Designing a small binder for a Cellvibrionaceae peptidyl-prolyl cis-trans isomerase

An isoleucine on one of the target's strands offers a branched, greasy side chain, and several residues of the starting binder gather around it. The target is a peptidyl-prolyl cis-trans isomerase from Cellvibrionaceae, possibly one domain of the full protein, and the binder is a helical miniprotein of 84 residues. None of these binders has been made or tested, so every structure and outcome is a computed prediction.

Target sequence: MHVEKDRVVSFHYSLREVGGDPIEDNKGAVPMAYLHGHGNLLPALEAEMEGMTEGETRVISLPPEKAYGLRNENALQKVPVKHLIGTYKRLMPKMIVRVNTNKGERNASVIKAGKFMVELDMNHPFAGVALEFTVEVLNIREAQAEEIAHGHAHGDGGHHH

Starting binder: DKLFKEAEKLIKEFDKKYKGKELKNKEEFDEAFEYMQEINEVLDELRKRKDKKSKKLIKKLEKIQKELNKKFKKYWRRKGLNYQ

Folding the sequences together gives this model.
């Protein structure tokens, strides 16, 4: 059985920046499971997993354009500290904060904090980063009708509406 | 002292709910974010003091802030990879 649309795929992965140190993996944790072909995984990664079989390991290199995108300079913004969600008297570089914007609540990383204004980076942490995934497929099964109807895989024992 | 008891409660809560654990879903992320805000409030009050116990509690809470920030970043990194 191979990875294809309407199959539930369970896998382990490890992730690193291309040419860099390891960032994370889930090999010591519960495998990630998803319904293939329904947009539940990074699109380019999902595409590269097509046709894999149980027990196969594949190294998948994605340039930034196919991963989390290029860095967007318009996502670097200076906002009033009062627009941050929560109360902050001390903001440090690299802190993850939530901010109210005219398009809703966003995650951001602090670049530089002033008394009244804060410079934020709202780019995804992997924007502009070429990534290497090492994927090991553990199990492939046909999806249940409920999973297809809902557009996602159900966990252990299934999720009944 | 009420402030010290509150700080110690937050430290115990970290050990019980967060230490060595990942944030698995949006509910856990939102709860951890609210917990961070409680820490921020207590830190703001502790920083007004100059005694040794306050300084020790500040150090512990700042370490917890760093650990929570790593969990937030890891959760944010996994968004868009996570199955939904």
């Amino acid at each position: 059985m191979h990875v294809e649309k309407d199959r539930v795929v369970s896998f382990h992965y490890s992730l690193r920046e291309v040419g860099g140190d390891p960032i994370e993996d889930n090999k010591g944790a519960v495998p990630m499971a998803y319904l293939h072909g329904h947009g539940n995984l990074l699109p380019a990664l999902e595409a590269e997993m097509e046709g894999m079989t149980e027990g196969e390991t594949r190294v998948i290199s994605l340039p930034p354009e196919k991963a989390y995108g290029l860095r967007n300079e318009n996502a670097l913004q200076k906002v009033p500290v009062k627009h941050l969600i929560g109360t902050y008297k001390r903001l440090m570089p690299k802190m993850i904060v939530r901010v109210n914007t005219n398009k809703g609540e966003r995650n951001a990383s602090v670049i530089k904090a002033g008394k009244f204004m804060v410079e934020l980076d709202m780019n995804h942490p992997f924007a502009g980063v070429a990534l290497e995934f090492t994927v090991e497929v553990l199990n492939i099964r046909e999806a249940q009708a409920e999973e297809i109807a809902h557009g996602h895989a159900h966990g252990d024992g299934g999720h009944h509406h | 002292d009420k402030l010290f008891k509150e700080a110690e409660k937050l430290i115990k809560e970290f050990d019980k709910k967060y230490k060595g654990k990942e944030l698995k879903n949006k509910e856990e992320f939102d709860e951890a974010f609210e917990y961070m805000q409680e820490i921020n409030e207590v830190l703001d009050e502790l920083r007004k003091r100059k005694d040794k116990k306050s300084k020790k509690l500040i150090k512990k809470l700042e370490k917890i802030q760093k650990e929570l920030n790593k969990k937030f970043k890891k959760y944010w990194r996994r968004k868009g990879l996570n199955y939904q």

That isoleucine is the target's Ile96. The binder meets the site with its second and third helices and a short tail. Each round makes one or more swaps in the best design so far and is compared with it.

Round 1. The binder's Phe33, in helix 2, rests against the target's Ile85, Val97 and Arg98. What does F33L do? Prediction: binding is severely impaired, and the model finds no reliable placement for the binder. Leucine is hydrophobic too, but its shorter, branched side chain may not reach across the surface that the ring covers. The starting design stays.

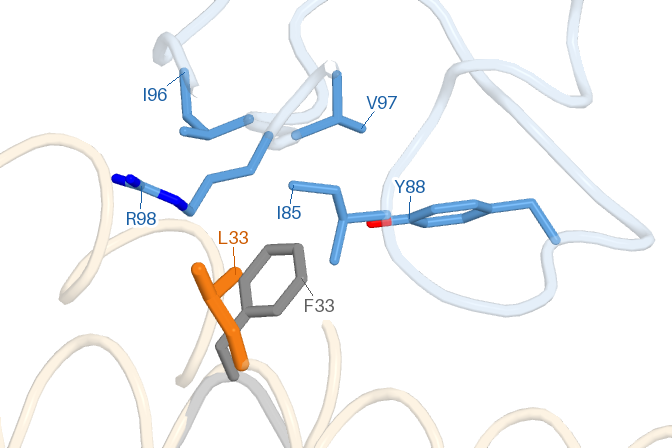
F33L near the target's Ile85, Val97 and Arg98, with the old side chain gray, the new one orange and target residues blue, as in all the close-ups. The close-ups each come from a single predicted structure, whose polar contacts are dashed; a bond that most other predictions lack is treated as absent in the text.

Round 2. The binder's Asp44, in helix 2, lies against the target's Lys89, while Leu81, in helix 3, sits among the target's Tyr13, Met32, Leu41 and Phe133. How do D44L and L81M fare together? Prediction: the variant binds more weakly and is set aside. Leu44 still touches Lys89. Met81 loses Leu41 but forms backbone hydrogen bonds with the target's Leu42 and Tyr68. Either a poorer fit in this hydrophobic pocket or the loss of an acid beside a lysine could be responsible.

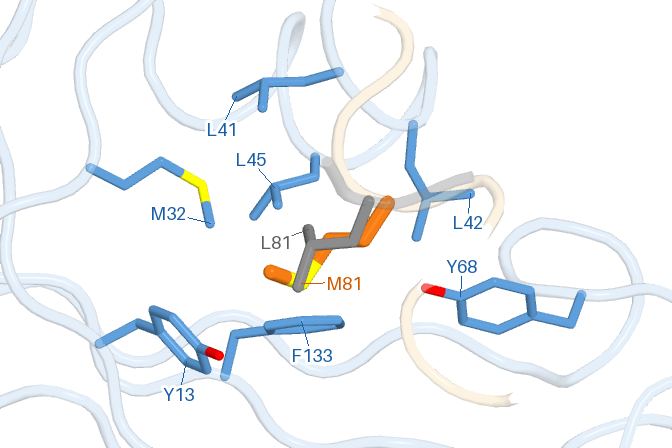
L81M among the target's Tyr13, Met32, Leu41, Leu42, Tyr68 and Phe133.

Round 3. The binder's Gln37, in helix 2, touches the target's Gly86 and hydrogen-bonds to the Thr87 backbone. In helix 3, Asn69 bonds to the backbone of the target's Lys94 and Ile96, and Lys79 grazes its Tyr68 and His124. What follows from Q37F, N69W and K79M? Prediction: affinity falls sharply, with no dependable bound arrangement, and none of the swaps is kept. Two amides that pair with target backbone give way to bulky rings, a plausible cause, although the three effects cannot be separated.

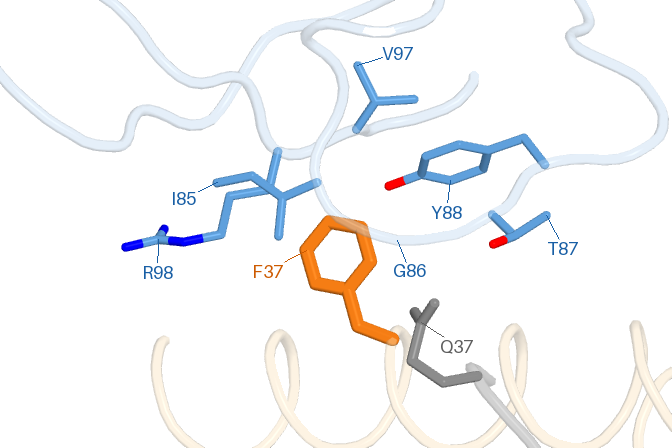
Q37F beside the target's Ile85, Gly86, Thr87 and Tyr88.

Round 4. The binder's Lys79 makes only those glancing contacts with the target's Tyr68 and His124. What happens with K79S alone? Prediction: binding improves, and this becomes the best design so far. Ser79 has no lasting contact with the target. Elsewhere, the binder's Phe29 picks up the target's Arg98 and Lys73 picks up Pro125, while Tyr83 loses its packing against the target's Asn40. Removing a long, charged side chain may let the binder settle differently, but the local contacts do not explain the gain.

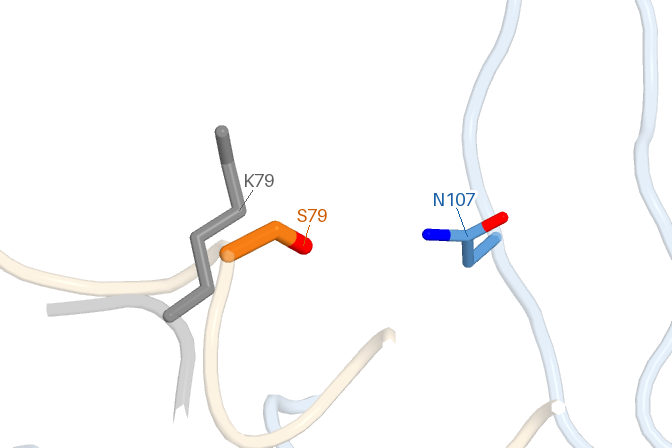
K79S, shown with the target's Asn107.

Round 5. The binder's Arg77, in helix 3, forms a salt bridge with the target's Glu24, bonds to His124 and lies over Pro125 and Phe126. Leu81 now only brushes the target's Leu42 and Tyr68. Where do R77D and L81Y lead? Prediction: the pair comes out far behind, with no trustworthy complex, and is dropped. Aspartate would put a negative charge near Glu24, and tyrosine may be too large or polar for the pocket. Either might suffice.

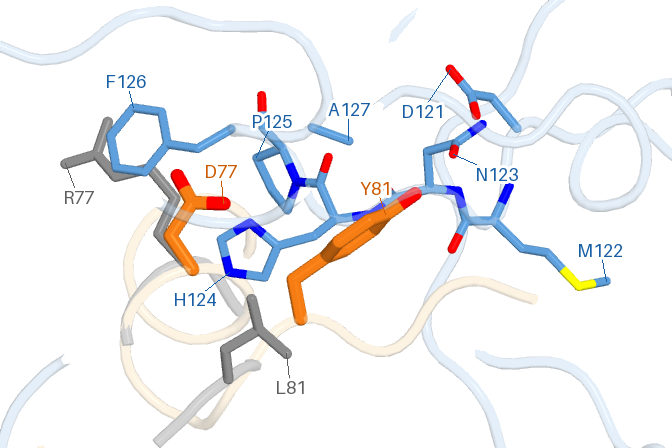
L81Y and R77D, overlaid on the earlier design's pose, with the target's Asp121 through Ala127.

Round 6. The binder's Asn40, in helix 2, hardly reaches the target's Thr87, and Asn82, in the tail, just skims the target's Leu41. What do N40Q and N82I bring? Prediction: the variant binds more tightly, and both swaps are carried forward. Gln40, one carbon longer, hydrogen-bonds to the backbone of the target's Lys89 and Arg90, while Ile82 settles against Met32. The binder's Leu81 also gains packing on Leu41 and a backbone bond with Leu42, and Tyr83 returns to the target's Asn40. A longer polar reach and more hydrophobic cover could both contribute.

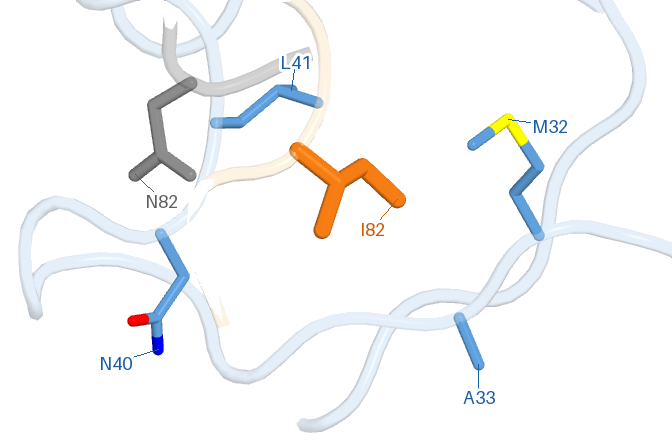
N82I near the target's Met32, Ala33, Asn40 and Leu41, with the old binder overlaid on the new pose.

Round 7. In helix 3, the binder's Asn69 bonds to the backbone of the target's Lys94 and Ile96 and touches Met95, while Lys74 has only a faint contact with Glu24. How does the design respond to N69L and K74N? Prediction: the swaps are highly damaging, leave the binder without a convincing position and are discarded. Leucine is close to asparagine in size, but its side chain cannot hydrogen-bond. Together with round 3, this suggests that the target strand needs a polar partner here, though position 69 never changes alone.

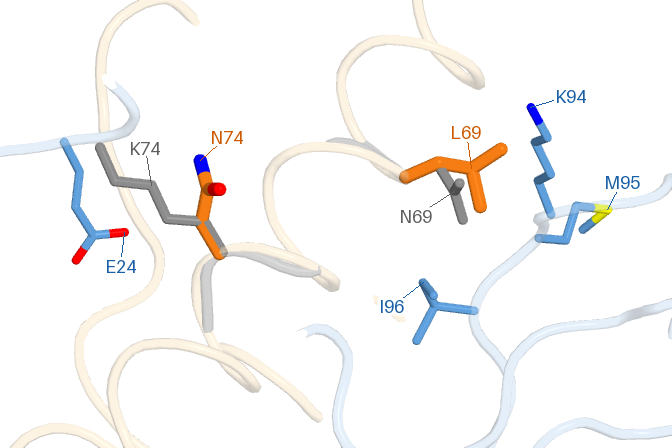
N69L and K74N, overlaid on the earlier design's pose, with the target's Glu24, Lys94, Met95 and Ile96.

Round 8. In helix 2, the binder's Phe29 leans on the target's Arg98, and Phe33 covers Ile96, Val97 and Arg98. In the tail, Tyr83 touches the target's Asn40 and Leu42 and shares a backbone bond with the former. What comes of F29Y, F33M and Y83K? Prediction: affinity rises, giving a new best design so far. Tyr29 keeps Arg98 and adds packing and a hydrogen bond with the target's Asn107, as its hydroxyl allows. Met33 retains Ile96 and Arg98, perhaps because an unbranched chain reaches where the leucine of round 1 could not. Lys83 keeps both contacts with Asn40. The new hydrogen bond is an attractive explanation, but no swap is isolated.

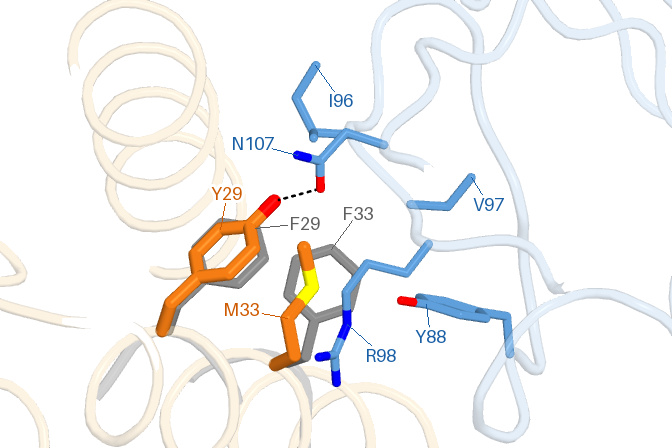
F33M and F29Y beside the target's Ile96, Val97, Arg98 and Asn107.

Round 9. The binder's Gln40 bonds to the backbone of the target's Lys89 and Arg90, and Lys73, in helix 3, lies across Ile96 and Pro125. What is the effect of Q40M with K73L? Prediction: the pair is tolerated, with about the same binding, and is not adopted. Met40 trades the hydrogen bonds for packing on the target's Tyr88, which the binder's Gln37 stops touching. Leu73 keeps both of lysine's contacts. Hydrophobic contact may compensate for the lost bonds.

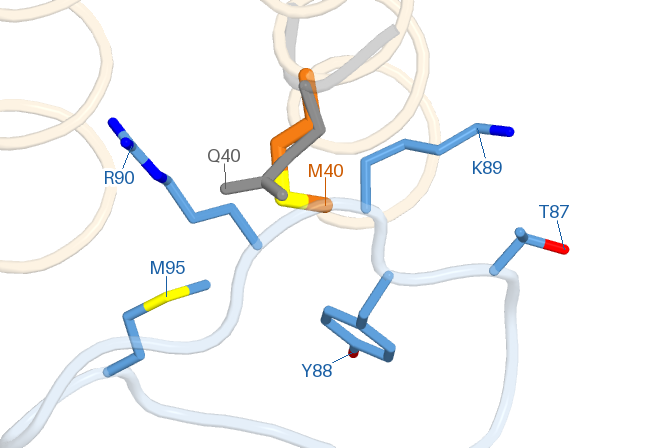
Q40M near the target's Thr87, Tyr88, Lys89 and Arg90.

Round 10. In helix 3, the binder's Glu62 has no regular target partner, and Phe72 rests on the target's Ile96. How do E62P and F72Y turn out? Prediction: the variant binds far more weakly and is not kept. Pro62 stays clear of the target, and Tyr72 still meets Ile96. Helix 2 gains a salt bridge from Asp44 to the target's Arg90 but loses contacts with Asn107, Gly86 and the Lys89 backbone. Proline lacks the backbone hydrogen a helix needs and may distort the binder, though a cost from the tyrosine hydroxyl cannot be excluded.

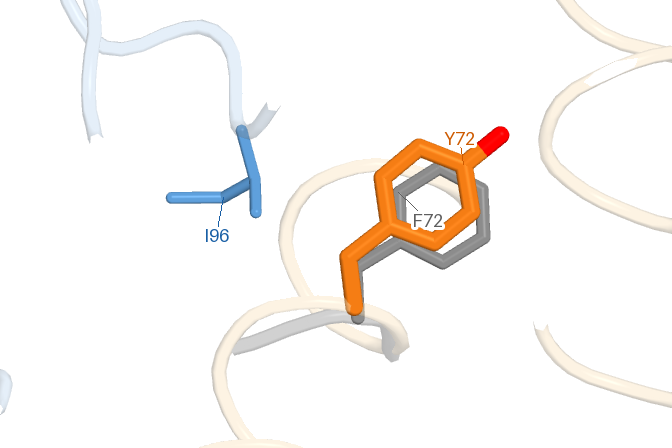
F72Y beside the target's Ile96.

Round 11. The binder's Arg77 covers the target's Pro125 and Phe126. Leu81 now fills the pocket of the target's Tyr13, Met32, Leu41 and Phe133, with a backbone bond to Leu42. What do R77L and L81V do? Prediction: affinity drops steeply, so the best design so far stands. Leu77 keeps both contacts, whereas Val81 retains only Phe133 and the backbone bond. Valine is probably too short for the pocket, although losing arginine's charge may also matter.

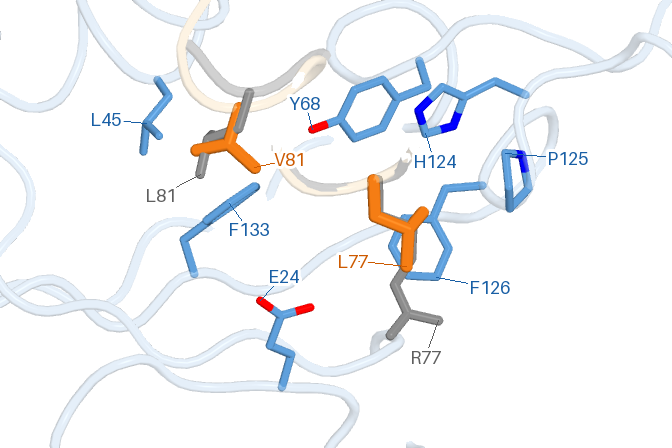
L81V and R77L with the target's Glu24, Tyr68, Pro125, Phe126 and Phe133.

Round 12. The binder's Met33 touches the target's Ile96 and Arg98, Gln37 bonds to the Ile85 backbone and touches Gly86 and Tyr88, and Leu81 occupies its pocket. What results from M33N, Q37R and L81H? Prediction: the trio comes out far behind and is set aside. Asn33 scarcely reaches the target, and the binder's Asp30 loses its salt bridge to Arg98. Arg37 preserves glutamine's contacts and adds Thr87. His81 hydrogen-bonds to the target's Glu24 and Tyr68 but gives up Met32 and Leu41. The new polar bonds apparently cannot repay the lost hydrophobic packing.

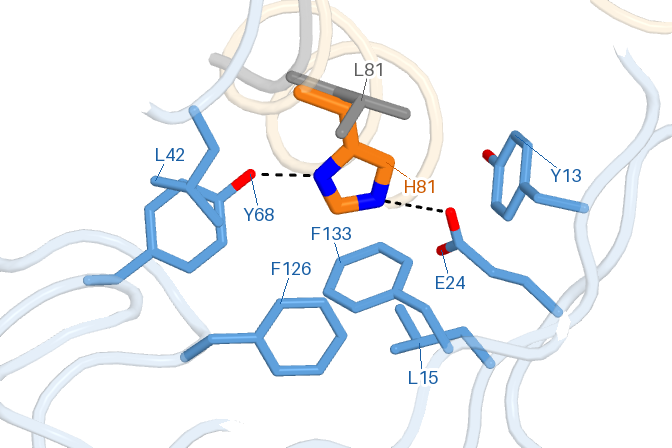
L81H among the target's Tyr13, Glu24, Leu42, Tyr68, Phe126 and Phe133.

Round 13. The binder's Arg77 still lies over the target's Pro125 and Phe126. What does R77D do on its own? Prediction: it greatly impairs binding, no credible complex emerges, and arginine stays. A short acid probably covers those rings poorly and may be repelled by the target's nearby Glu24. This swap alone could therefore account for round 5, leaving the effect of Tyr81 unknown.

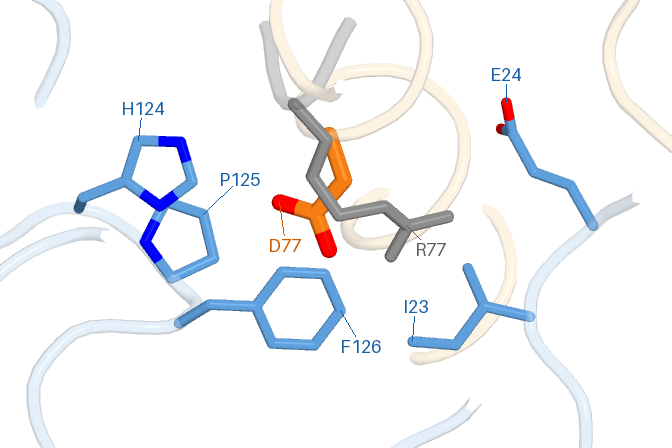
R77D near the target's Glu24, His124, Pro125 and Phe126.

Round 14. The binder's Phe72 has one target partner, Ile96. How does F72N compare? Prediction: affinity is essentially unchanged, and phenylalanine is retained. Asn72 still touches Ile96, though the binder's Tyr29 loses its packing on Arg98. The ring seems dispensable, which adds to the suspicion of proline in round 10 without clearing tyrosine.

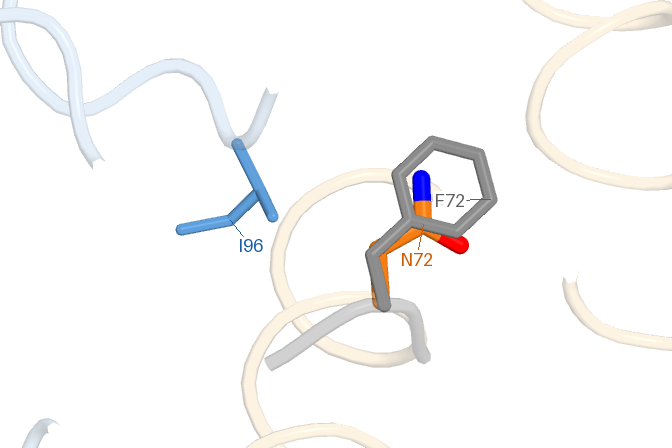
F72N next to the target's Ile96.

Round 15. The binder's Lys73 spans the target's Ile96 and Pro125. What does K73M change? Prediction: the variant binds about as tightly and does not replace the best design so far. Met73 keeps both contacts. As with leucine in round 9, the carbon chain appears to provide the packing, with little need for a charge.

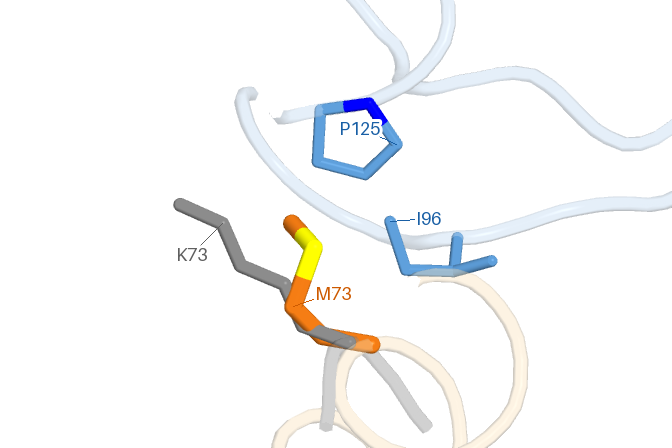
K73M with the target's Ile96 and Pro125.

The best design overall comes from round 8 and carries F29Y, F33M, N40Q, K79S, N82I and Y83K. It is predicted to bind far more tightly than the starting design, with a confidently modelled interface.

Final binder: DKLFKEAEKLIKEFDKKYKGKELKNKEEYDEAMEYMQEIQEVLDELRKRKDKKSKKLIKKLEKIQKELNKKFKKYWRRSGLIKQ

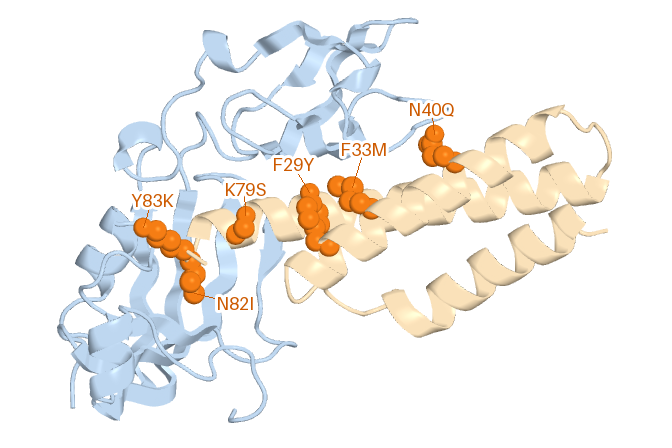
The whole final complex, with the target pale blue, the binder pale orange and the side chains that differ from the start as orange spheres.

The predictions favor a binder that covers two hydrophobic areas of the target. At the pocket around Tyr13, Met32, Leu41 and Phe133, they favor leucine at binder position 81, with isoleucine beside it at 82. Around the target's Ile96 and Arg98, they favor methionine or phenylalanine at 33 and tyrosine at 29, which also reaches Asn107. The binder's Trp76, never swapped, bridges the target's Ile96, Asn107 and Met122 through Pro125, and Arg77 extends that cover to Phe126.

Polar contacts frame this packing. The favored design has Asn69, Gln37 and Gln40 bonding to target backbone, Asp30 paired with the target's Arg98, and a small serine at 79. Binder positions 40, 72 and 73 appear to allow some variety. The clearest things to avoid are aspartate at 77 and leucine at 33, each predicted to be very damaging alone. Combined swaps also argue, less firmly, against asparagine at 33, hydrophobic residues at 69, replacing Leu81, and proline within helix 3.